A loop tryptophan stands out in this site on an MmcQ/YjbR family DNA-binding protein from Polyangiaceae. The site also takes in several strands and a loop bearing tyrosine and lysine. The binder is a helical miniprotein of 68 residues.

Target: MQGPGGILERFRAICMSLPEATEVLAWGHPTFRVKDKIFAGIGGKNGVWSFGVKTTLEMQAGLVATDPRFTIAKYVGKHGWVDVRIDEQKDGPVDWNEVRALVVGSYKMIAPKALASRVED

Starting binder: SEEFEELIEILQEILEEKIKNNWFENRGPYMYLINVIADAEDGEIDEAEEEEEIEFMKEMIKELKAEQ

All structures and binding outcomes here come from computation, and none has been measured.

At the start, binder helix 1 meets target Trp27, helix 2 lies across the strands, and helix 3 follows the target loop from Lys74 to His79. Mutations are always in the binder. Each variant is made from and compared with the template, meaning the best design so far, and only an improvement is carried forward.

Q: What does Glu67→Gln do near the end of helix 3?

A: Predicted binding is about the same. Glutamate forms a salt bridge with target Lys74 and a hydrogen bond to Tyr75, while neutral glutamine holds no lasting contact. Those bonds appear dispensable.

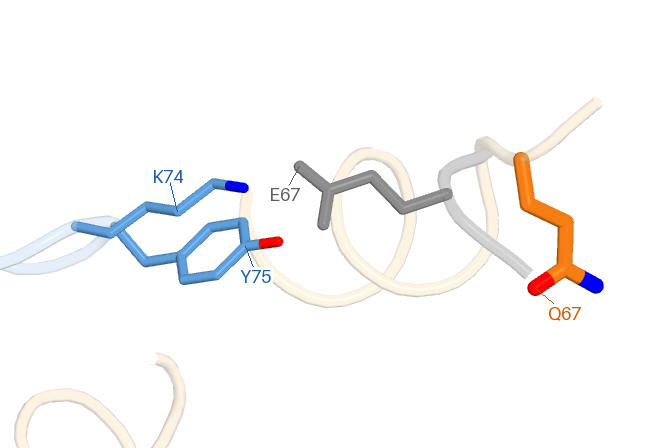
Glu67→Gln, with the old side chain in gray, the new one in orange, and target Lys74 and Tyr75 in blue. Throughout, dashed lines are the polar contacts of just the one model drawn; only those that persist from model to model count as bonds in the text.

Q: What if Glu67→Lys reverses the charge there?

A: The modelled interaction is again essentially unchanged. Lysine gives up glutamate's bonds and puts a positive charge near target Lys74. Water may screen the repulsion at this end of the helix.

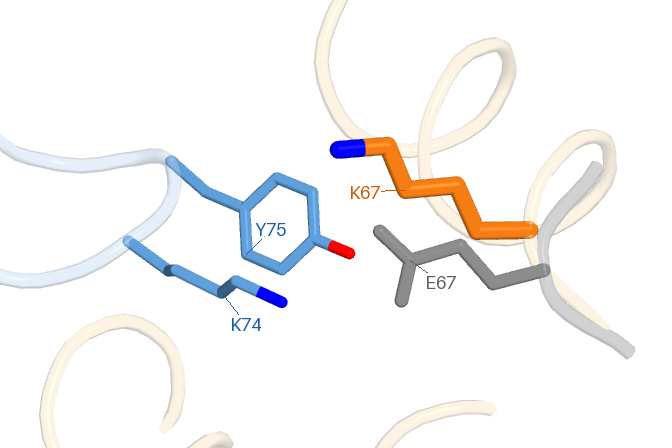
Glu67→Lys beside target Lys74 and Tyr75.

Q: How does Trp23→Asn in helix 2 fare?

A: It is predicted to impair binding. Tryptophan rests against target Ala26, His29 and Thr31 and hydrogen-bonds to the Ile42 backbone. Asparagine keeps none of this, probably because it is too small to span the patch.

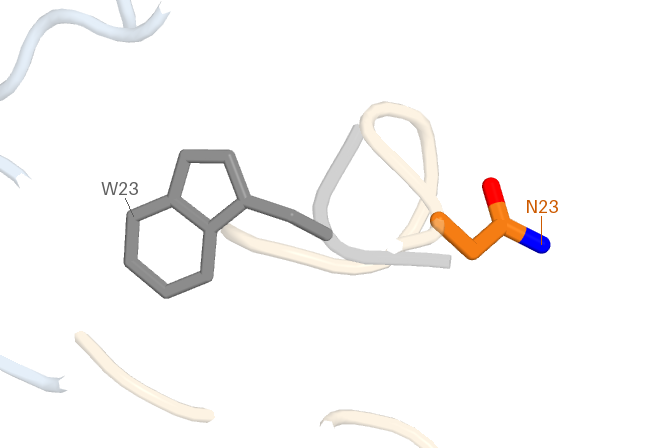
Trp23→Asn, with the old binder laid onto the new pose and no target residue near enough to draw.

Q: What follows from Phe24→Ile in helix 2 with Leu64→Pro in helix 3?

A: The modelled interaction gets weaker. The flat phenyl ring covers target Gly43, Gly44 and Ser50, a surface isoleucine only grazes. Proline loses leucine's contact with target Tyr75 and may disturb the helix. Either mutation could be responsible.

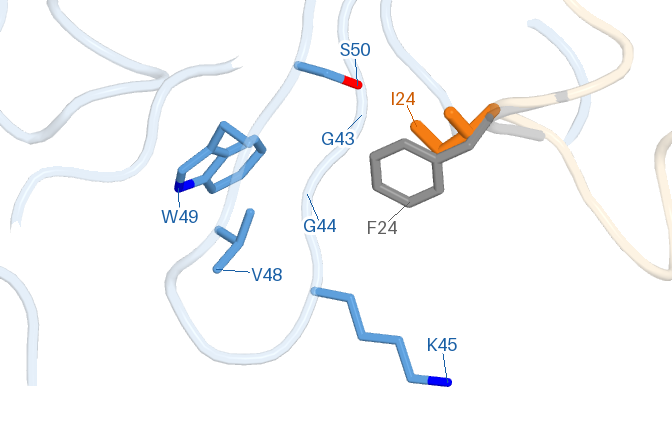
Phe24→Ile near target Gly43, Gly44, Lys45 and Ser50.

Q: What about Trp23→Phe with Asn35→Leu, both in helix 2?

A: This variant is predicted to bind far worse. It has no reliable pose, so its contacts cannot be read. In the template, Trp23 and Asn35 hydrogen-bond to the target backbone at Ile42 and Ile38 respectively, which neither new side chain can do.

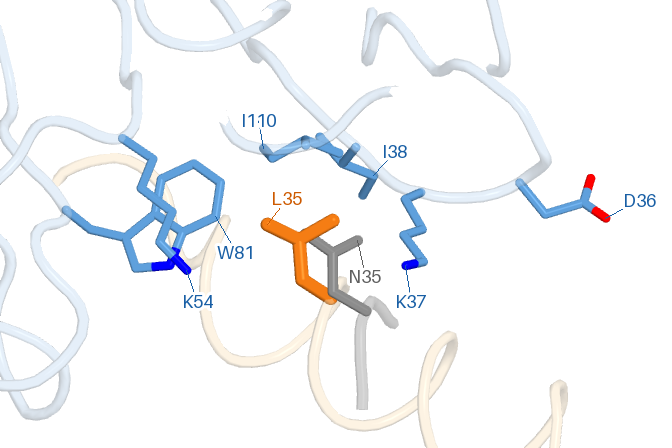
Asn35→Leu laid onto the template's pose, near target Lys37, Ile38 and Trp81.

Q: How do Glu16→Arg in helix 1 and Pro29→Asp in helix 2 combine?

A: Together they are predicted to impair binding. Arginine touches target Trp27 as glutamate does. Aspartate keeps proline's contact with target Tyr75 but loses Val76, and binder Glu25 loses its salt bridge to target Lys74. A charge may suit this nonpolar spot poorly, though the mutations are not separated.

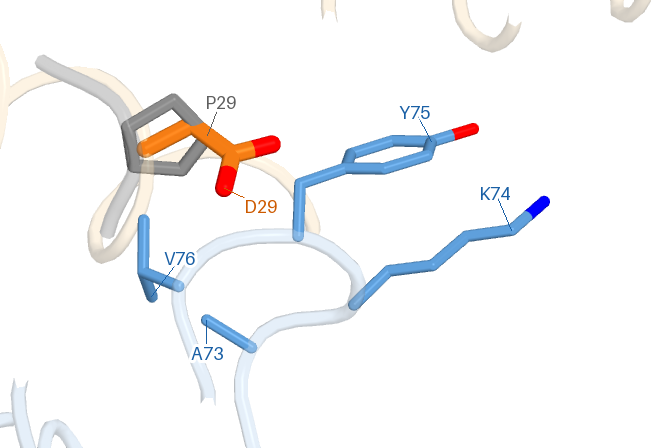
Pro29→Asp beside target Lys74, Tyr75 and Val76.

Q: What happens with Met31→Asp in helix 2?

A: Predicted binding stays about level. Aspartate still meets target Ile38 and Trp81 but no longer reaches Gly52. Binder Arg27 lets go of target Ser50, while binder Trp23 gains target Gly41 and Ile42, so losses and gains may cancel.

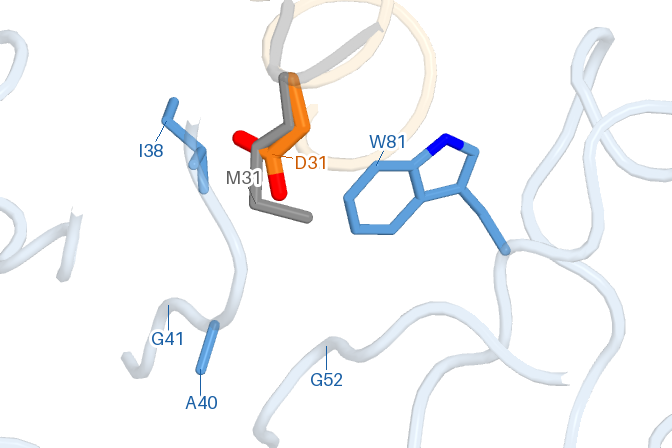
Met31→Asp among target Ile38, Gly52 and Trp81.

Q: What is the effect of Ile19→Leu in helix 1?

A: The modelled interaction gets stronger, and this variant becomes the template. Both side chains lie against target Trp27, and elsewhere binder Glu53 gains a hydrogen bond to target His79. Leucine generally suits a helix better and may fit the ring more comfortably, but the local contacts do not explain the gain.

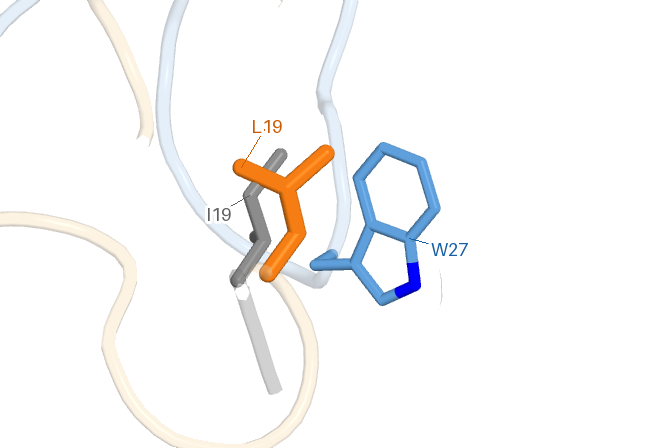
Ile19→Leu next to target Trp27.

Q: What comes of Arg27→Leu with Pro29→Glu in helix 2?

A: The pair is predicted to impair binding severely. Arginine lies along target Ser50 and Phe51, hydrogen-bonds to Ser50 and forms a salt bridge with Asp83, whereas leucine touches only Gly41. Glutamate preserves proline's contacts with target Tyr75 and Val76 and adds a bond to the Tyr75 backbone. The lost arginine network seems the likelier cause, although the new charge could contribute.

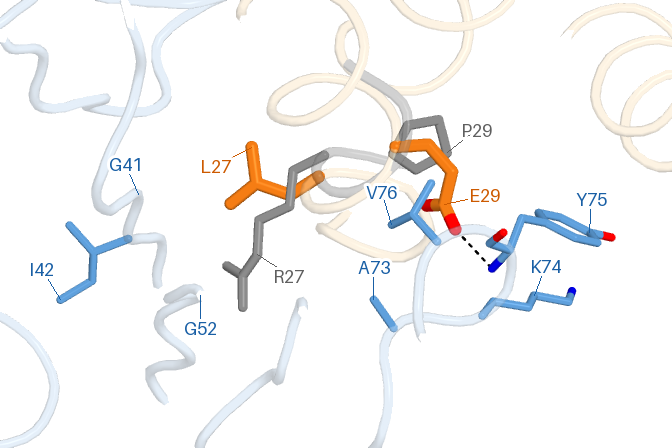
Arg27→Leu and Pro29→Glu with target Gly41, Tyr75 and Val76.

Q: How does Ala38→Val in helix 2 fare with Ile45→Leu in the following loop?

A: The variant is predicted to bind better, and both mutations enter the template. Alanine here touches only target Lys37, while the larger valine also reaches Asp36. Position 45 has no stable target contact either way. Fuller packing is a plausible reason, but an indirect effect of the loop remains possible.

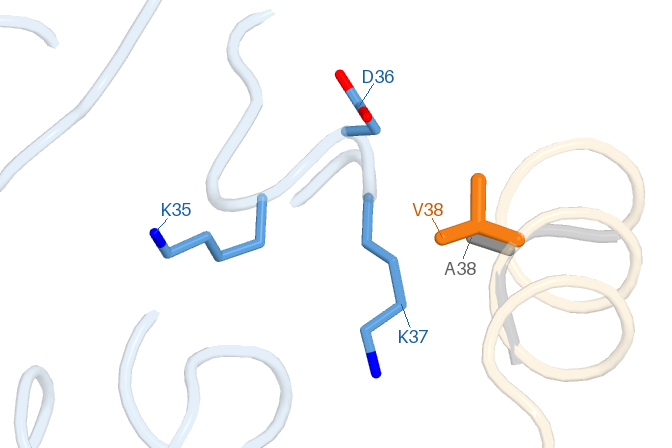
Ala38→Val beside target Lys35, Asp36 and Lys37.

Q: What do Lys20→Phe in helix 1 and Asn35→Leu in helix 2 do together?

A: The modelled interaction gets much weaker. Position 20 only brushes target Trp27 before and after. Leucine abandons asparagine's contact with target Lys37 and its bond to the Ile38 backbone, meeting Val76 and Trp81 instead. Nonpolar packing may be a poor substitute for that bond.

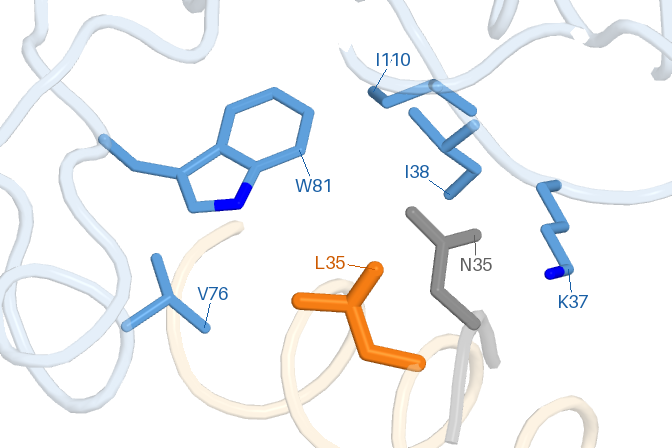
Asn35→Leu among target Lys37, Ile38, Val76 and Trp81.

Q: And Asn35→Tyr with Val38→Gln, along helix 2?

A: Predicted binding is far worse. Tyrosine meets target His79 in place of Lys37 and Ile38, while glutamine stays against Lys37 and bonds to the Asp36 backbone. The binder shifts, its Trp23 losing target Ala26 and Thr31 and its Tyr30 losing target Arg33. The bulky new ring may force this movement, though neither mutation is tested alone.

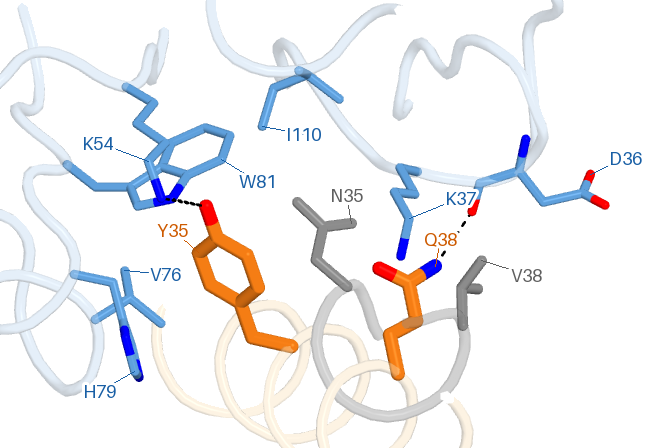
Asn35→Tyr and Val38→Gln with target Asp36, Lys37 and His79.

Q: What results from Leu19→His in helix 1 plus Tyr32→Ser in helix 2?

A: They are predicted to impair binding greatly. Histidine remains against target Trp27 but is more polar than leucine. Tyrosine covers target Val76 and His79, whereas little serine touches Val76 and Trp81. Both changes plausibly reduce nonpolar packing, in unknown shares.

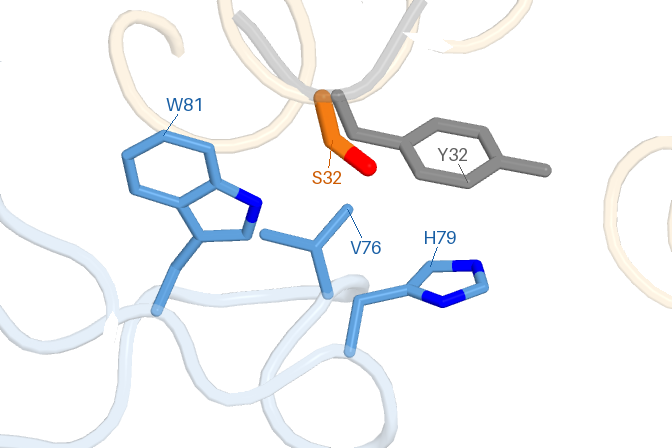
Tyr32→Ser near target Val76, His79 and Trp81.

Q: What happens when helix 2 takes Glu25→Tyr and Tyr30→Glu?

A: The modelled interaction becomes far weaker. Position 25 loses its salt bridge with target Lys74. Binder Tyr30 nestles against target Ala26, Trp27 and Ile38 and hydrogen-bonds to Arg33; glutamate retains only Trp27 and bonds to His29 instead. The missing ring, the missing bridge or both may matter.

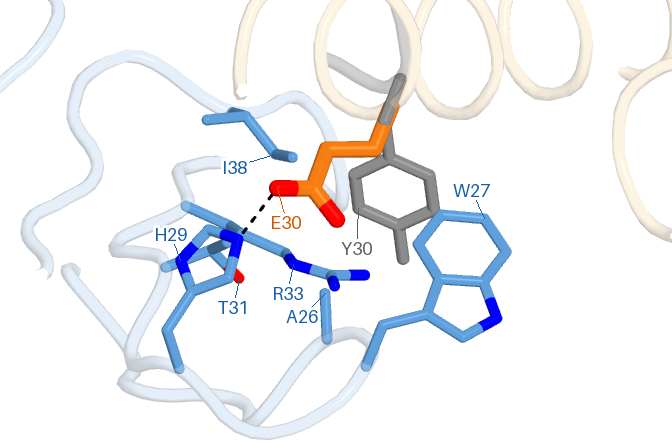
Tyr30→Glu among target Ala26, Trp27, His29, Arg33 and Ile38.

Q: What does Phe24→Pro do on its own?

A: The variant is predicted to bind worse. In this template the ring lies over target Gly43, Gly44 and Lys45, while proline merely skims Ser50 and Asp83. Glycines leave the backbone open to a flat ring, which may explain why neither proline nor the earlier isoleucine reproduces the packing.

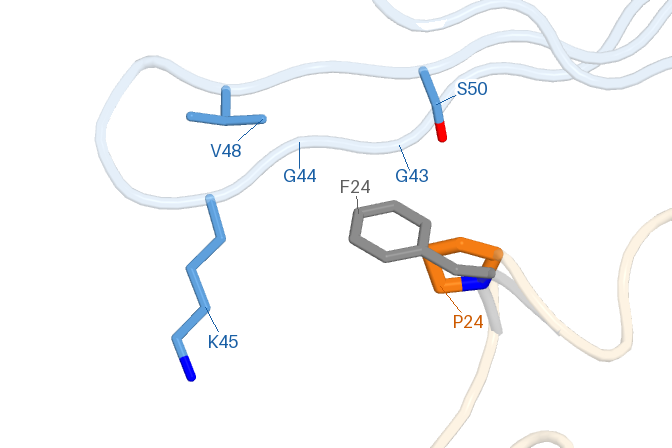
Phe24→Pro near target Gly43, Gly44, Lys45 and Ser50.

Q: How does Glu52→Ile in helix 3 turn out?

A: It makes little difference to predicted binding. Neither side chain engages the target consistently, and binder Phe56 loses contact with target Lys78 at no evident cost.

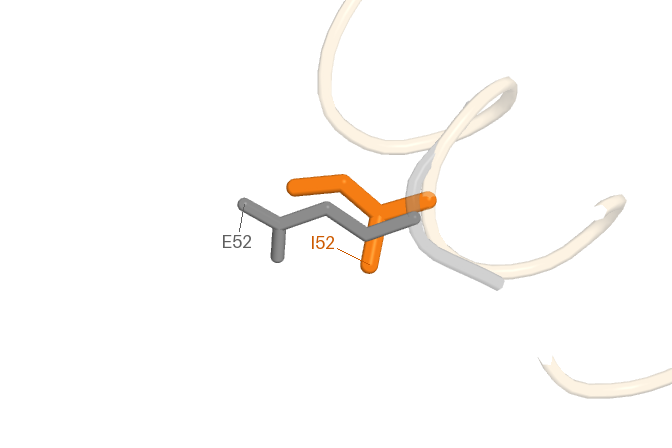
Glu52→Ile, with no target residue close enough to show.

Q: What about Ile8→Ser in helix 1 with Pro29→Ala in helix 2?

A: The pair is predicted to improve binding, and both join the template. Position 8 makes no lasting target contact in either form. Alanine only grazes target Lys74, Tyr75 and Val76, where proline sits against the latter two, and binder Glu16 regains contact with target Trp27. The contacts offer no clear explanation, though alanine may let the helix settle more favorably.

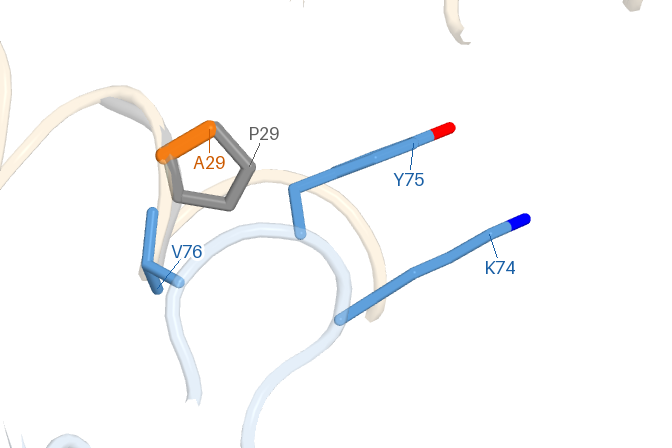
Pro29→Ala beside target Lys74, Tyr75 and Val76.

Q: What follows from Glu16→Ala in helix 1 with Asn26→Tyr in helix 2?

A: The modelled interaction holds roughly steady. Alanine gives up most of glutamate's contact with target Trp27, while tyrosine leans on target Tyr75, which asparagine scarcely reaches. The effects may offset each other, or both may be small.

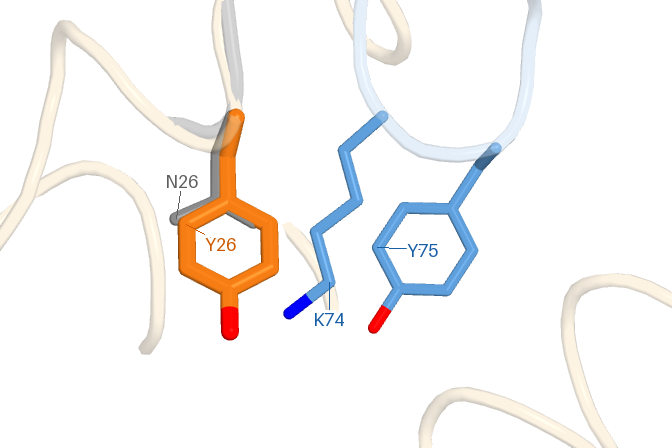
Asn26→Tyr next to target Lys74 and Tyr75.

Q: How do Leu19→Met in helix 1 and Glu67→Ile in helix 3 fare?

A: This variant is predicted to bind much worse. Methionine still meets target Trp27. Isoleucine stays against target Tyr75 but loses the hydrogen bond to it and the salt bridge with Lys74. Those bonds appear dispensable in the starting design, which casts suspicion on flexible methionine or on isoleucine's shape, but the contacts do not explain so large a drop.

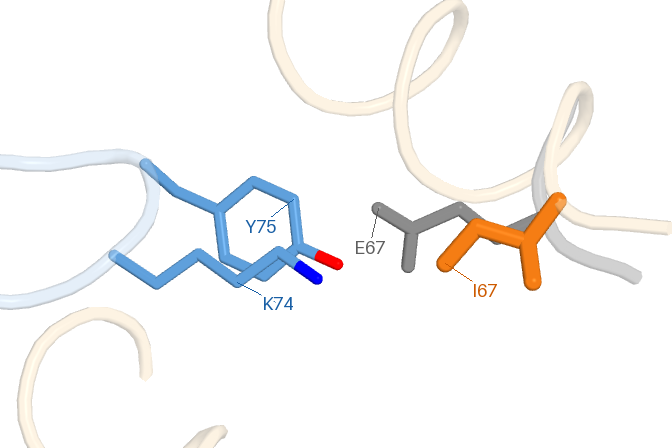
Glu67→Ile beside target Lys74 and Tyr75.

The best design overall carries Ile8→Ser, Ile19→Leu, Pro29→Ala, Ala38→Val and Ile45→Leu. It is predicted to bind far better than the start, with a confidently modelled interface.

Final binder: SEEFEELSEILQEILEEKLKNNWFENRGAYMYLINVIVDAEDGELDEAEEEEEIEFMKEMIKELKAEQ

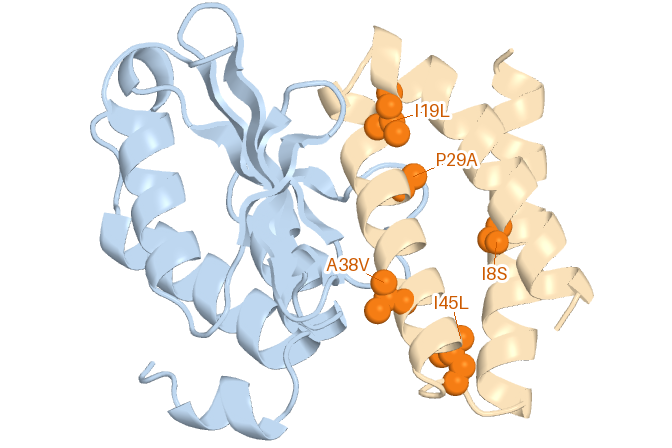
The final complex, with the target in pale blue, the binder in pale orange, and side chains that differ from the start as orange spheres.

Against this target, the predictions favor an interface carried by helix 2, with large aromatic side chains beside well-placed polar ones. Single mutations support binder Trp23 over target Ala26, His29 and Thr31, binder Phe24 over target Gly43 and Gly44, and, from helix 1, Leu19 against target Trp27. Paired mutations suggest, less directly, keeping binder Arg27 for target Ser50 and Asp83, a compact Asn35 for the target Ile38 backbone, and tyrosines at binder positions 30 and 32 for broad packing.

Small nonpolar residues suit the models at binder positions 29 and 38, although alanine and valine each arrive with a second mutation. Position 31 tolerates aspartate, 52 isoleucine, and 67 glutamine or lysine. The predictions argue against removing the rings at 23 and 24 and, more tentatively, against acids at 29, histidine or methionine at 19, and trading the polar bonds at 27 and 35 for hydrophobic bulk.